# Reading a Binding Site One Swap at a Time: A Minibinder Against TipAS

A glutamate stands out at this site: an acidic side chain on a target helix, within reach of two arginines from the binder. The target is the antibiotic-recognition domain of a TipAS protein from Gluconobacter, and the binder is a 91-residue minibinder. Every structure here is a model and every verdict on binding is a prediction drawn from that modeled interface; nothing has been measured.

Target sequence: MTPTSMKDVLNQYFTSDEQQRWQSMANSHFPLENRTEYAEQWETLIGQCEDALRRNVSPASDEAAALLANWKILQKPLQDATGPELWGKANRMYLERGNWETSERKLPFSPDVQAFIIAAARHQAVTP

Starting binder sequence: SDPRFRRLRRLAERVVRAPSRRERRRALRAYFAYAQRVYEEVKAAGDPALKRAYRDANDRLYDYFLAHGSVAFRVLFPTFGGSPFDYYDLD

Computed backbone of the complex, before any changes:
Amino acid sequence: MTPTSMKDVLNQYFTSDEQQRWQSMANSHFPLENRTEYAEQWETLIGQCEDALRRNVSPASDEAAALLANWKILQKPLQDATGPELWGKANRMYLERGNWETSERKLPFSPDVQAFIIAAARHQAVTP
Amino acid sequence: SDPRFRRLRRLAERVVRAPSRRERRRALRAYFAYAQRVYEEVKAAGDPALKRAYRDANDRLYDYFLAHGSVAFRVLFPTFGGSPFDYYDLD
């Protein structure tokens, strides 16, 4: 069944209790002023990744490694606050975006940005 | 629909239409300030029908921001599960 709202998507990956727990943990770690700033930091980083893609930057490059490092820095507070189980579910939902993403319900980063970051991460994992 | 939820929507539209990060932050502060008041009124009323309407209104705002919001707010809502003042503890 095709989801009709983002709430329907969230219900496919998270129980009601898990959604409340995620929101409670995220809210406790990110007071209001910090959330807006955090979101804008992501906006800046995603724009830099988009710029790198427009310039045909290789995921194997030093520039891609720096972008990946910044991506890890930004995700770390949320990843730590939610823990591996909830974070793993969020990762699965994002990887399966083809099942639910529409023009009226979009992740903040394109599939090309996502693939670029994943490729950069895979490169670092096999390069000592 | 409840006039408070209509006002929240109009404030959300100002956030989406803001021409700069500075004006967006100002609009967002106004949105959150009013959202906090609406939350407190819904909680104080203790009316299950109003609580359901409030959650439905917030779900519609979430979808609105995902459809029309800037990259920053499309990060904000999927990452945090809603507005910073979207208090699911009403249940």

That glutamate is target Glu43. In the starting model, binder Arg21 and Arg24 both form salt bridges with it, while Arg24 and Arg25 do the same with neighboring target Glu40. Around this charged patch the contacts turn greasy. Binder Val71, Ala72, Val75, Leu76 and Phe80, all on helix 4, lie along target helices, and binder helix 3 reaches target Met6 and Lys7. A C-terminal loop on the binder lies near target Gln23.

Each mutant below is compared with the parent, meaning the best design so far. A swap is carried forward only if the mutant is predicted to beat the parent.

## 1. Valine 71 to proline

In our computational screen, valine 71 to proline is predicted to weaken binding. This helix 4 residue sits against target Glu43 and Ile46 in the parent. Proline loses Ile46 and only grazes Glu43 and Pro108. Next door, binder Ala72 loses its backbone hydrogen bond to Glu43. Proline has no backbone N–H and fits poorly within helices, so a local disturbance is a plausible cause. The parent keeps Val71.

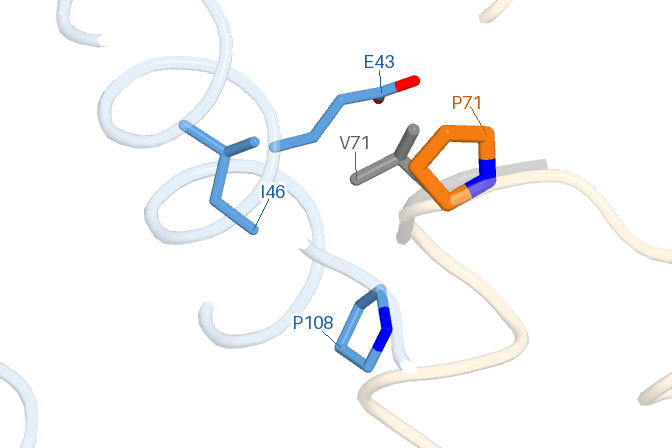
Valine 71 to proline, with the old side chain in gray, the new one in orange, and target Glu43, Ile46 and Pro108 in blue. Here and below, any dashes link polar atoms that lie close in one sampled model; the text counts only contacts that most of the models share.

## 2. Leucine 76 to tyrosine

Taken on its own, leucine 76 to tyrosine appears to disfavor binding strongly, as far as the model can tell. Leu76, also on helix 4, rests against target Arg35 in the parent. For the mutant, the model finds no placement it can trust, so there are no new contacts to interpret. Tyrosine is larger and carries a hydroxyl, and one or both may suit this spot badly. Leu76 stays.

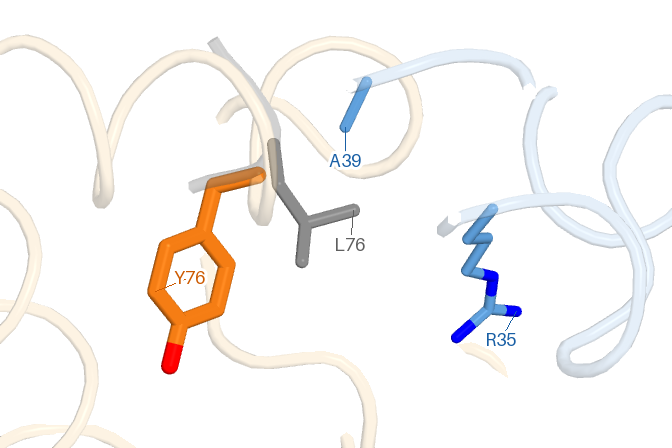
Leucine 76 to tyrosine, shown with target Arg35 and Ala39.

## 3. Aspartate 86 to asparagine

Following aspartate 86 to asparagine, predicted binding to the target is enhanced. Residue 86 lies in the C-terminal loop, where the parent's aspartate makes only slight contact with target Gln23. The asparagine side chain hydrogen-bonds to the backbone of target Gln20 and sits more firmly against Gln23. The swap removes a negative charge while keeping a polar side chain of similar size, which probably suits this polar patch. Asn86 joins the parent.

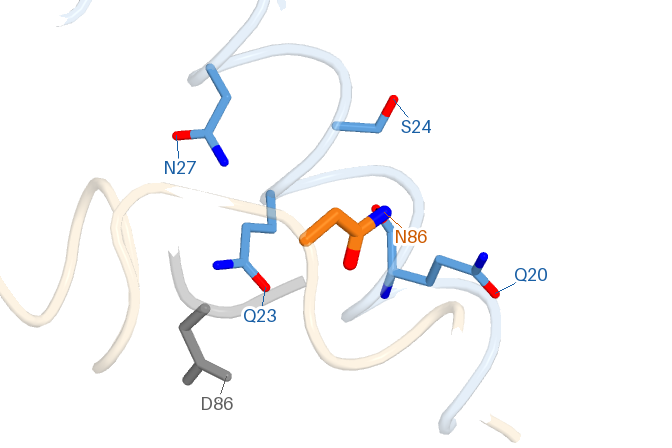
Aspartate 86 to asparagine, with the old binder laid onto the new pose and target Gln20, Gln23, Ser24 and Asn27 shown.

## 4. Phenylalanine 80 to leucine, with asparagine 86 to leucine

If I had to sum up phenylalanine 80 to leucine plus asparagine 86 to leucine in a word, it'd be worse, and by a wide predicted margin. In the parent, helix 4's Phe80 nestles among target Ala26, Phe30, Arg35 and Tyr38. Leu80 keeps the first two and meets Leu78, but loses Arg35 and Tyr38. Leu86 gives up the hydrogen bond to Gln20 and lands on Arg35 instead. The whole pose shifts, and binder Tyr88 loses its contacts with Gln19, Gln20 and Gln23. Losing an aromatic ring and a polar group together may explain the drop, but the pair cannot be divided. Neither swap is kept.

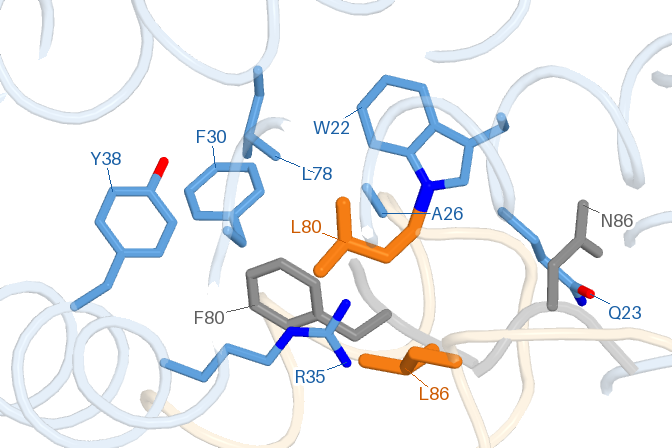
Phenylalanine 80 to leucine and asparagine 86 to leucine, near target Trp22, Gln23, Ala26, Phe30, Arg35, Tyr38 and Leu78.

## 5. Arginine 21 to glutamine, with tyrosine 88 to phenylalanine

When arginine 21 to glutamine and tyrosine 88 to phenylalanine are introduced into the parent, predicted binding to the target declines sharply. Arg21, in a loop, lies against target Glu40, bridges Glu43 and hydrogen-bonds to Thr44. Tyr88, in the C-terminal loop, hydrogen-bonds to Gln19 and touches Gln20 and Gln23. The mutant has no reliable modeled placement. Glutamine carries no charge, so it cannot replace the salt bridge; that may contribute, though this pair alone cannot show how much. The parent is unchanged.

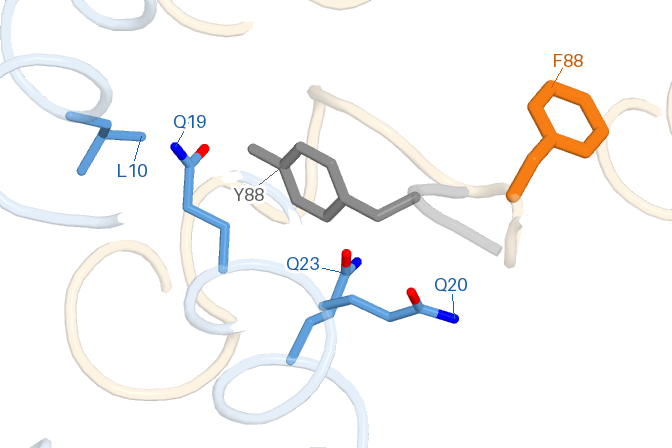
Tyrosine 88 to phenylalanine, with the mutant laid onto the earlier design's pose and target Leu10, Gln19, Gln20 and Gln23 shown.

## 6. Arginine 21 to glutamine, with leucine 76 to tryptophan

In our computational screen, arginine 21 to glutamine together with leucine 76 to tryptophan is predicted to weaken binding greatly. The parent's Arg21 supplies the charged contacts with Glu40 and Glu43, while Leu76 lies against target Arg35 and Ala39. Once more the model cannot settle the mutant on the target. Lost charge at 21 and added bulk at 76 are both reasonable suspects, and this mutant does not separate them. Both original residues remain.

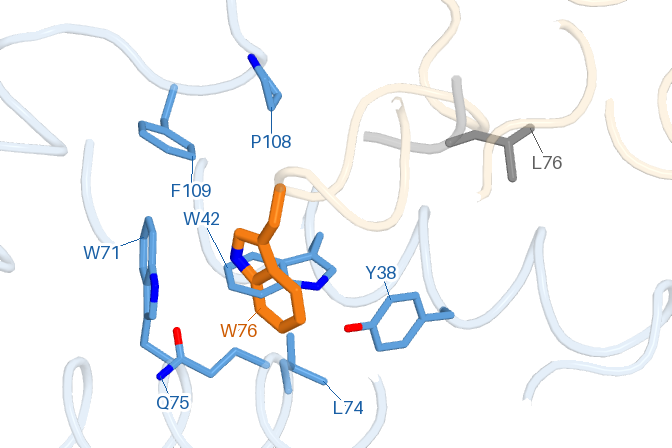
Leucine 76 to tryptophan, with the mutant laid onto the earlier design's pose near target Tyr38, Trp42, Trp71, Leu74, Gln75, Pro108 and Phe109.

## 7. Proline 78 to tryptophan, with tyrosine 88 to glutamate

Taken as a pair, proline 78 to tryptophan and tyrosine 88 to glutamate appear to disfavor binding in the prediction. Pro78, on helix 4, has only light contact with target Trp22 and Tyr94. Trp78 reaches much further, touching Met6, Met93, Tyr94, Trp100, Lys106, Leu107 and Pro108 and hydrogen-bonding to the backbone of Lys106. Glu88, however, keeps only Gln20, and binder Leu66 loses Arg105. The contacts do not explain why so much new surface fails to help. The parent keeps Pro78 and Tyr88.

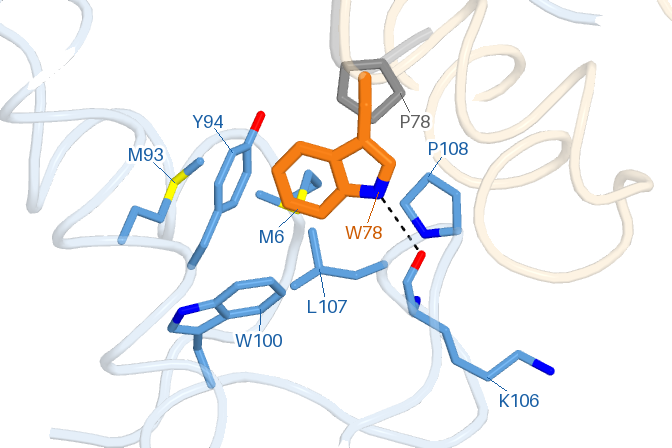
Proline 78 to tryptophan, with target Met6, Met93, Tyr94, Trp100, Lys106, Leu107 and Pro108.

## 8. Leucine 76 to arginine, with aspartate 89 to asparagine

Following leucine 76 to arginine and aspartate 89 to asparagine, predicted binding to the target is severely reduced. Leu76 contacts target Arg35 and Ala39 in the parent; Asp89, in the C-terminal loop, hardly meets Gln20. The mutant's position on the target is too uncertain to read. An arginine at 76 would put positive charge near target Arg35, a likely source of repulsion, although the second swap leaves some doubt. Neither is carried forward.

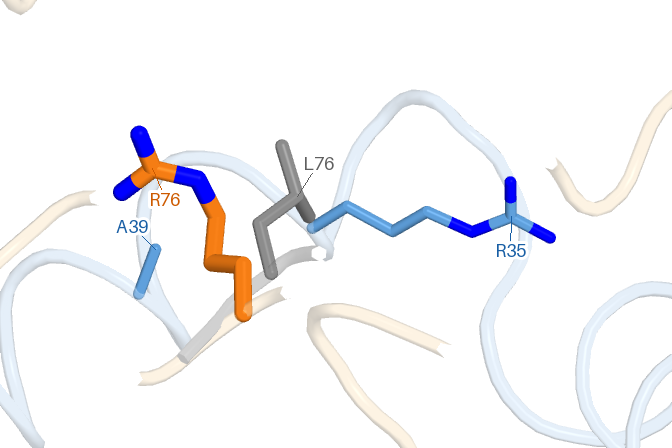
Leucine 76 to arginine, beside target Arg35 and Ala39.

## 9. Tyrosine 88 to phenylalanine

If I had to sum up tyrosine 88 to phenylalanine in a word, it'd be neutral, according to the prediction. In the parent, Tyr88 hydrogen-bonds to target Gln19 and lies against Gln19, Gln20 and Gln23. Phe88 holds no lasting contact with the target at all. Since predicted binding hardly moves, the tyrosine's contacts seem to be worth little overall. With no gain to bank, the parent keeps Tyr88.

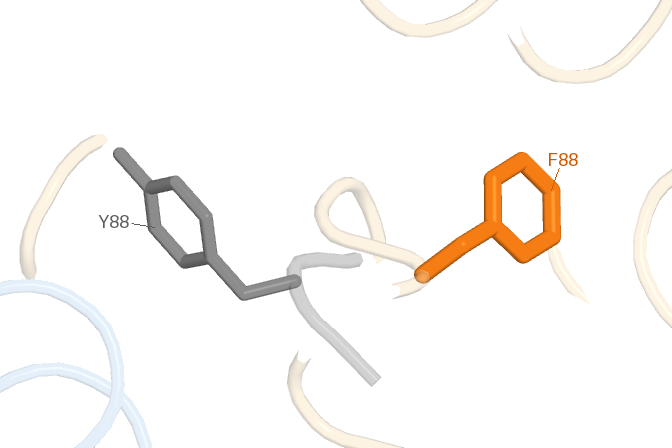
Tyrosine 88 to phenylalanine, with the old binder laid onto the new pose and no target residue close enough to be drawn.

## 10. Tyrosine 62 to threonine, with phenylalanine 80 to tyrosine

When tyrosine 62 to threonine and phenylalanine 80 to tyrosine are introduced into the parent, predicted binding to the target drops steeply. Tyr62, on helix 3, covers target Met6 and Leu10; Thr62 has only a faint contact with Met6. Tyr80 gains a hydrogen bond to Arg35 but loses the parent phenylalanine's packing against Ala26, Phe30 and Tyr38. The pose moves, and the Arg21–Glu43 salt bridge is among the casualties. Threonine's smaller side chain offers less cover for Met6, a possible factor, but the two swaps stay entangled. Both are dropped.

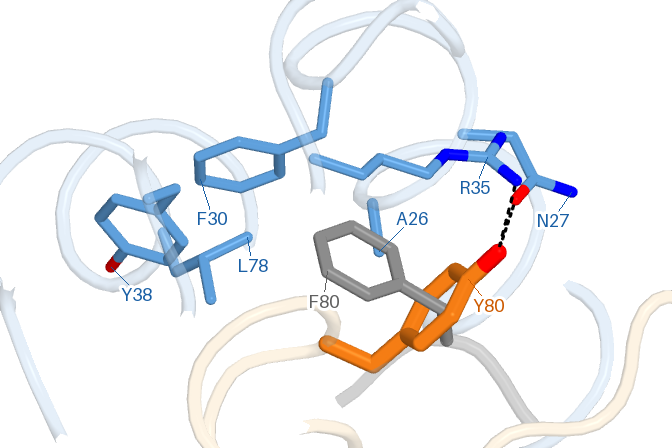
Phenylalanine 80 to tyrosine, with target Ala26, Asn27, Phe30, Arg35, Tyr38 and Leu78.

## 11. Alanine 67 to leucine, with alanine 72 to methionine

In our computational screen, alanine 67 to leucine together with alanine 72 to methionine is predicted to weaken binding by a large amount. Ala67, on helix 3, touches target Glu104. Ala72, on helix 4, fits against Ala39, Glu40 and Glu43. The model offers no dependable pose for the mutant. Both swaps enlarge a small residue at the interface, so crowding is a fair guess, without saying which site suffers. Both alanines stay.

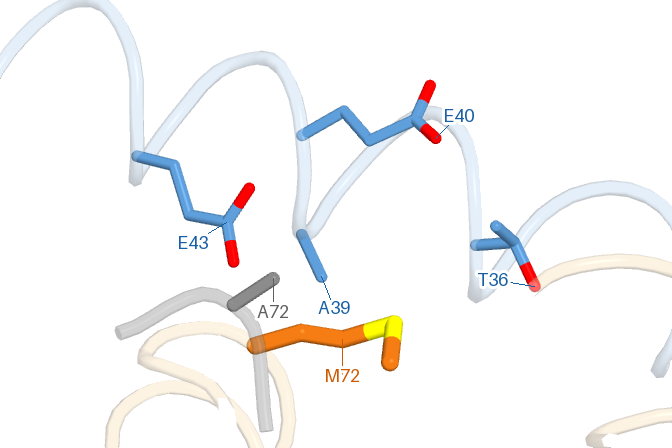
Alanine 72 to methionine, near target Thr36, Ala39, Glu40 and Glu43.

## 12. Arginine 21 to leucine, with asparagine 86 to glutamate

Taken together, arginine 21 to leucine and asparagine 86 to glutamate appear to disfavor binding heavily in the prediction. The parent's Arg21 pairs with target Glu43, and its Asn86 hydrogen-bonds to the backbone of Gln20. With both replaced, no trustworthy arrangement emerges. Leucine cannot form a salt bridge with Glu43, which may be part of the cost; the share due to Glu86 is unknown. The parent holds on to Arg21 and Asn86.

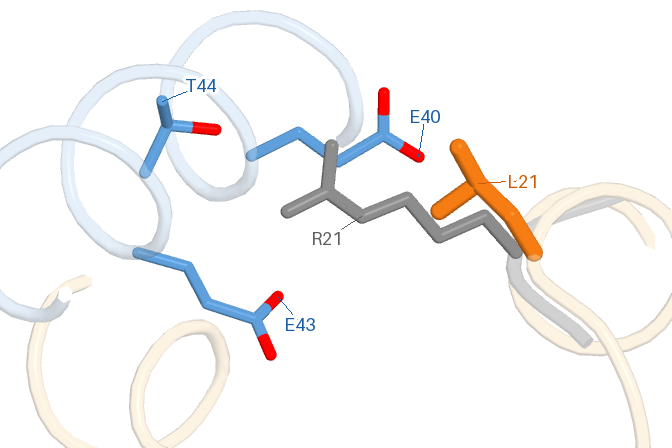
Arginine 21 to leucine, with target Glu40, Glu43 and Thr44.

## 13. Glutamine 36 to glutamate, with proline 78 to leucine

Following glutamine 36 to glutamate and proline 78 to leucine, predicted binding to the target is enhanced. Residue 36, on helix 2, has no steady target contact before or after. Residue 78 trades its light contact with Trp22 and Tyr94 for firmer packing against target Leu107 and Pro108. Leucine's flexible, greasy side chain probably suits that nonpolar pair, though Glu36 may also contribute. Both swaps enter the parent.

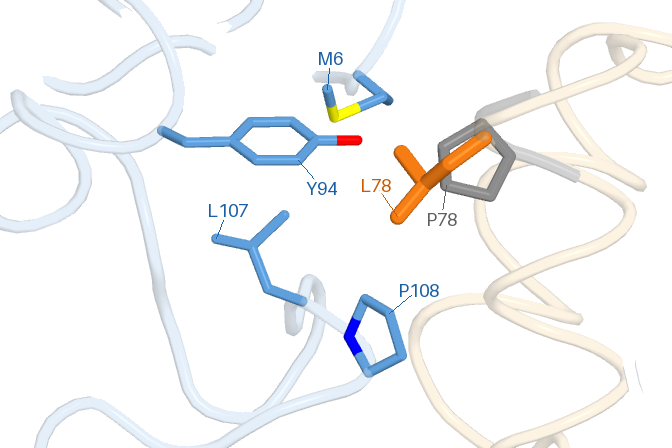
Proline 78 to leucine, with target Met6, Tyr94, Leu107 and Pro108.

## 14. Alanine 72 to valine

If I had to sum up alanine 72 to valine in a word, it'd be worse, on the model's reckoning. Val72 still touches target Ala39, Glu40 and Glu43, but the backbone hydrogen bond to Glu43 is gone. Nearby, binder Arg21 loses its hydrogen bond to Thr44 and Val71 its contact with Ile46. Even this modest increase in size may push the helix slightly out of place. The parent retains Ala72.

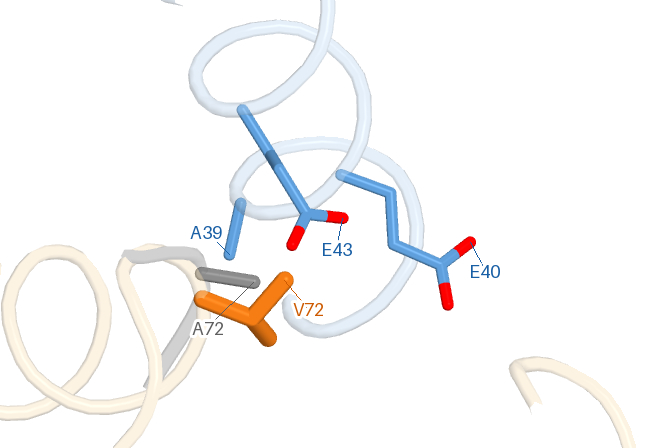
Alanine 72 to valine, against target Ala39, Glu40 and Glu43.

## 15. Valine 71 to proline

When valine 71 to proline is introduced into the current parent, predicted binding to the target holds steady. Val71 now touches Glu43, Ile46 and Pro108. Pro71 gives up Ile46 but keeps the other two, and binder Ser70 gains a hydrogen bond to Glu43. That new bond may offset the loss, which would fit the milder result than in the earlier background. An even result changes nothing, so Val71 remains.

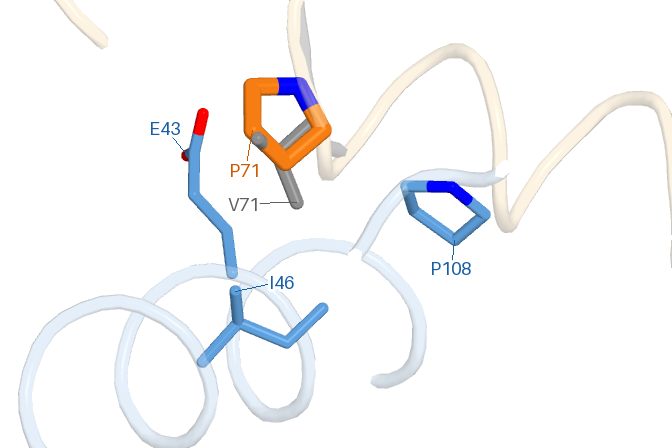
Valine 71 to proline in the later parent, with target Glu43, Ile46 and Pro108.

## 16. Phenylalanine 32 to tyrosine, tyrosine 62 to methionine and phenylalanine 85 to glycine

In our computational screen, phenylalanine 32 to tyrosine, tyrosine 62 to methionine and phenylalanine 85 to glycine are together predicted to strengthen binding. Tyr32, on helix 2, keeps its predecessor's contact with target Leu32. Met62 stays on Met6 but releases Leu10. Gly85, in the loop, has only a faint contact with Asn27, and binder Leu78 loses Leu107. The contacts show no clear gain, so they do not explain the improvement or say which swap drives it. All three are carried forward.

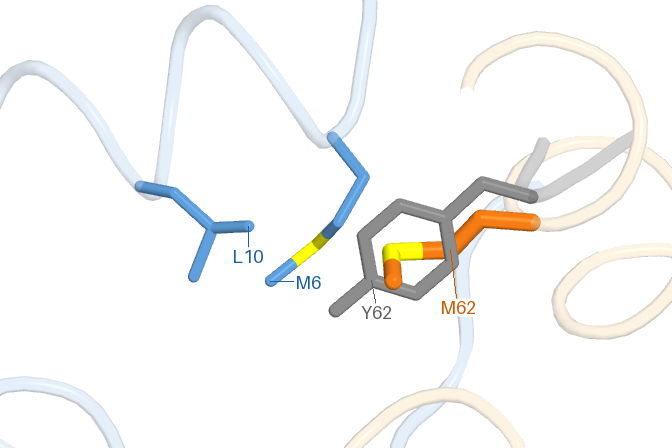
Tyrosine 62 to methionine, with target Met6 and Leu10.

## 17. Tyrosine 88 to alanine

Taken on its own, tyrosine 88 to alanine appears to favor binding, again as a prediction. The tyrosine's hydrogen bond to target Gln19 and its contacts with Gln19, Gln20 and Gln23 disappear. In their place, Ala88 makes a backbone hydrogen bond to Gln20. Elsewhere, Asn86 exchanges its contact with Gln23 for a hydrogen bond to Asn27, and Glu36 now touches Leu32. A small side chain may let the loop settle closer to the target. Ala88 is carried forward.

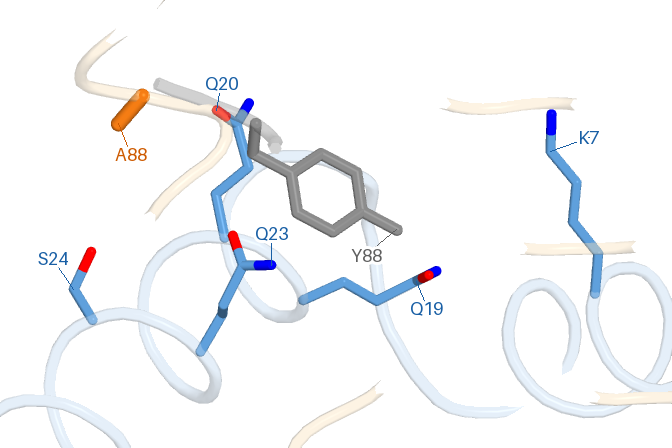
Tyrosine 88 to alanine, with target Lys7, Gln19, Gln20, Gln23 and Ser24.

## The final design

This last mutant is the overall best, and it is predicted to bind far better than the starting design. It carries Tyr32, Glu36, Met62, Leu78, Gly85, Asn86 and Ala88.

Final binder sequence: SDPRFRRLRRLAERVVRAPSRRERRRALRAYYAYAERVYEEVKAAGDPALKRAYRDANDRLMDYFLAHGSVAFRVLFLTFGGSPGNYADLD

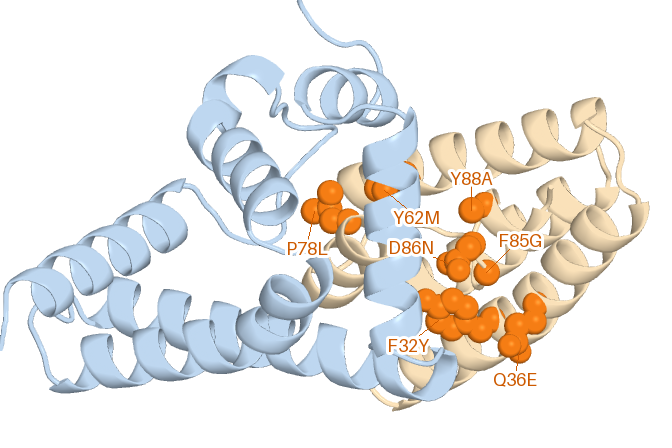
The whole final complex, with the target in pale blue, the binder in pale orange, and the side chains that differ from the start as orange spheres.

## What this target wants from a binder

The predictions favor positive charge facing target Glu40 and Glu43. Binder Arg21, Arg24 and Arg25 supply it in the final model. Every mutant that replaces Arg21 fares far worse, always with a second swap present; one of those partners, phenylalanine at 88, is neutral alone, which strengthens the case for Arg21.

Helix 4 needs side chains matched to the space available. Position 72 favors alanine: valine alone is predicted to be worse, and methionine fails in a pair. Position 76 favors leucine near target Arg35 and Ala39. Tyrosine there is strongly disfavored alone, and tryptophan and arginine fail in pairs. Phenylalanine at 80 looks well suited to its pocket, though leucine and tyrosine were tried only alongside other swaps. Position 71 is more forgiving, since the cost of proline depends on the background.

At 78, leucine against target Pro108 appears in a favorable pair, while the far-reaching tryptophan appears in an unfavorable one: more contact is not automatically better. Methionine at 62 keeps hold of target Met6 within a successful trio, so its own share is unknown.

In the C-terminal loop, the predictions favor asparagine at 86, where it can hydrogen-bond with the target's polar surface, and a small alanine at 88. Leucine or glutamate at 86 is best avoided, with the caution that each was tested in a pair. The broader lesson is to keep the arginines on the acidic patch, keep helix 4 snug without crowding it, and let the loop stay small and polar where it meets the target.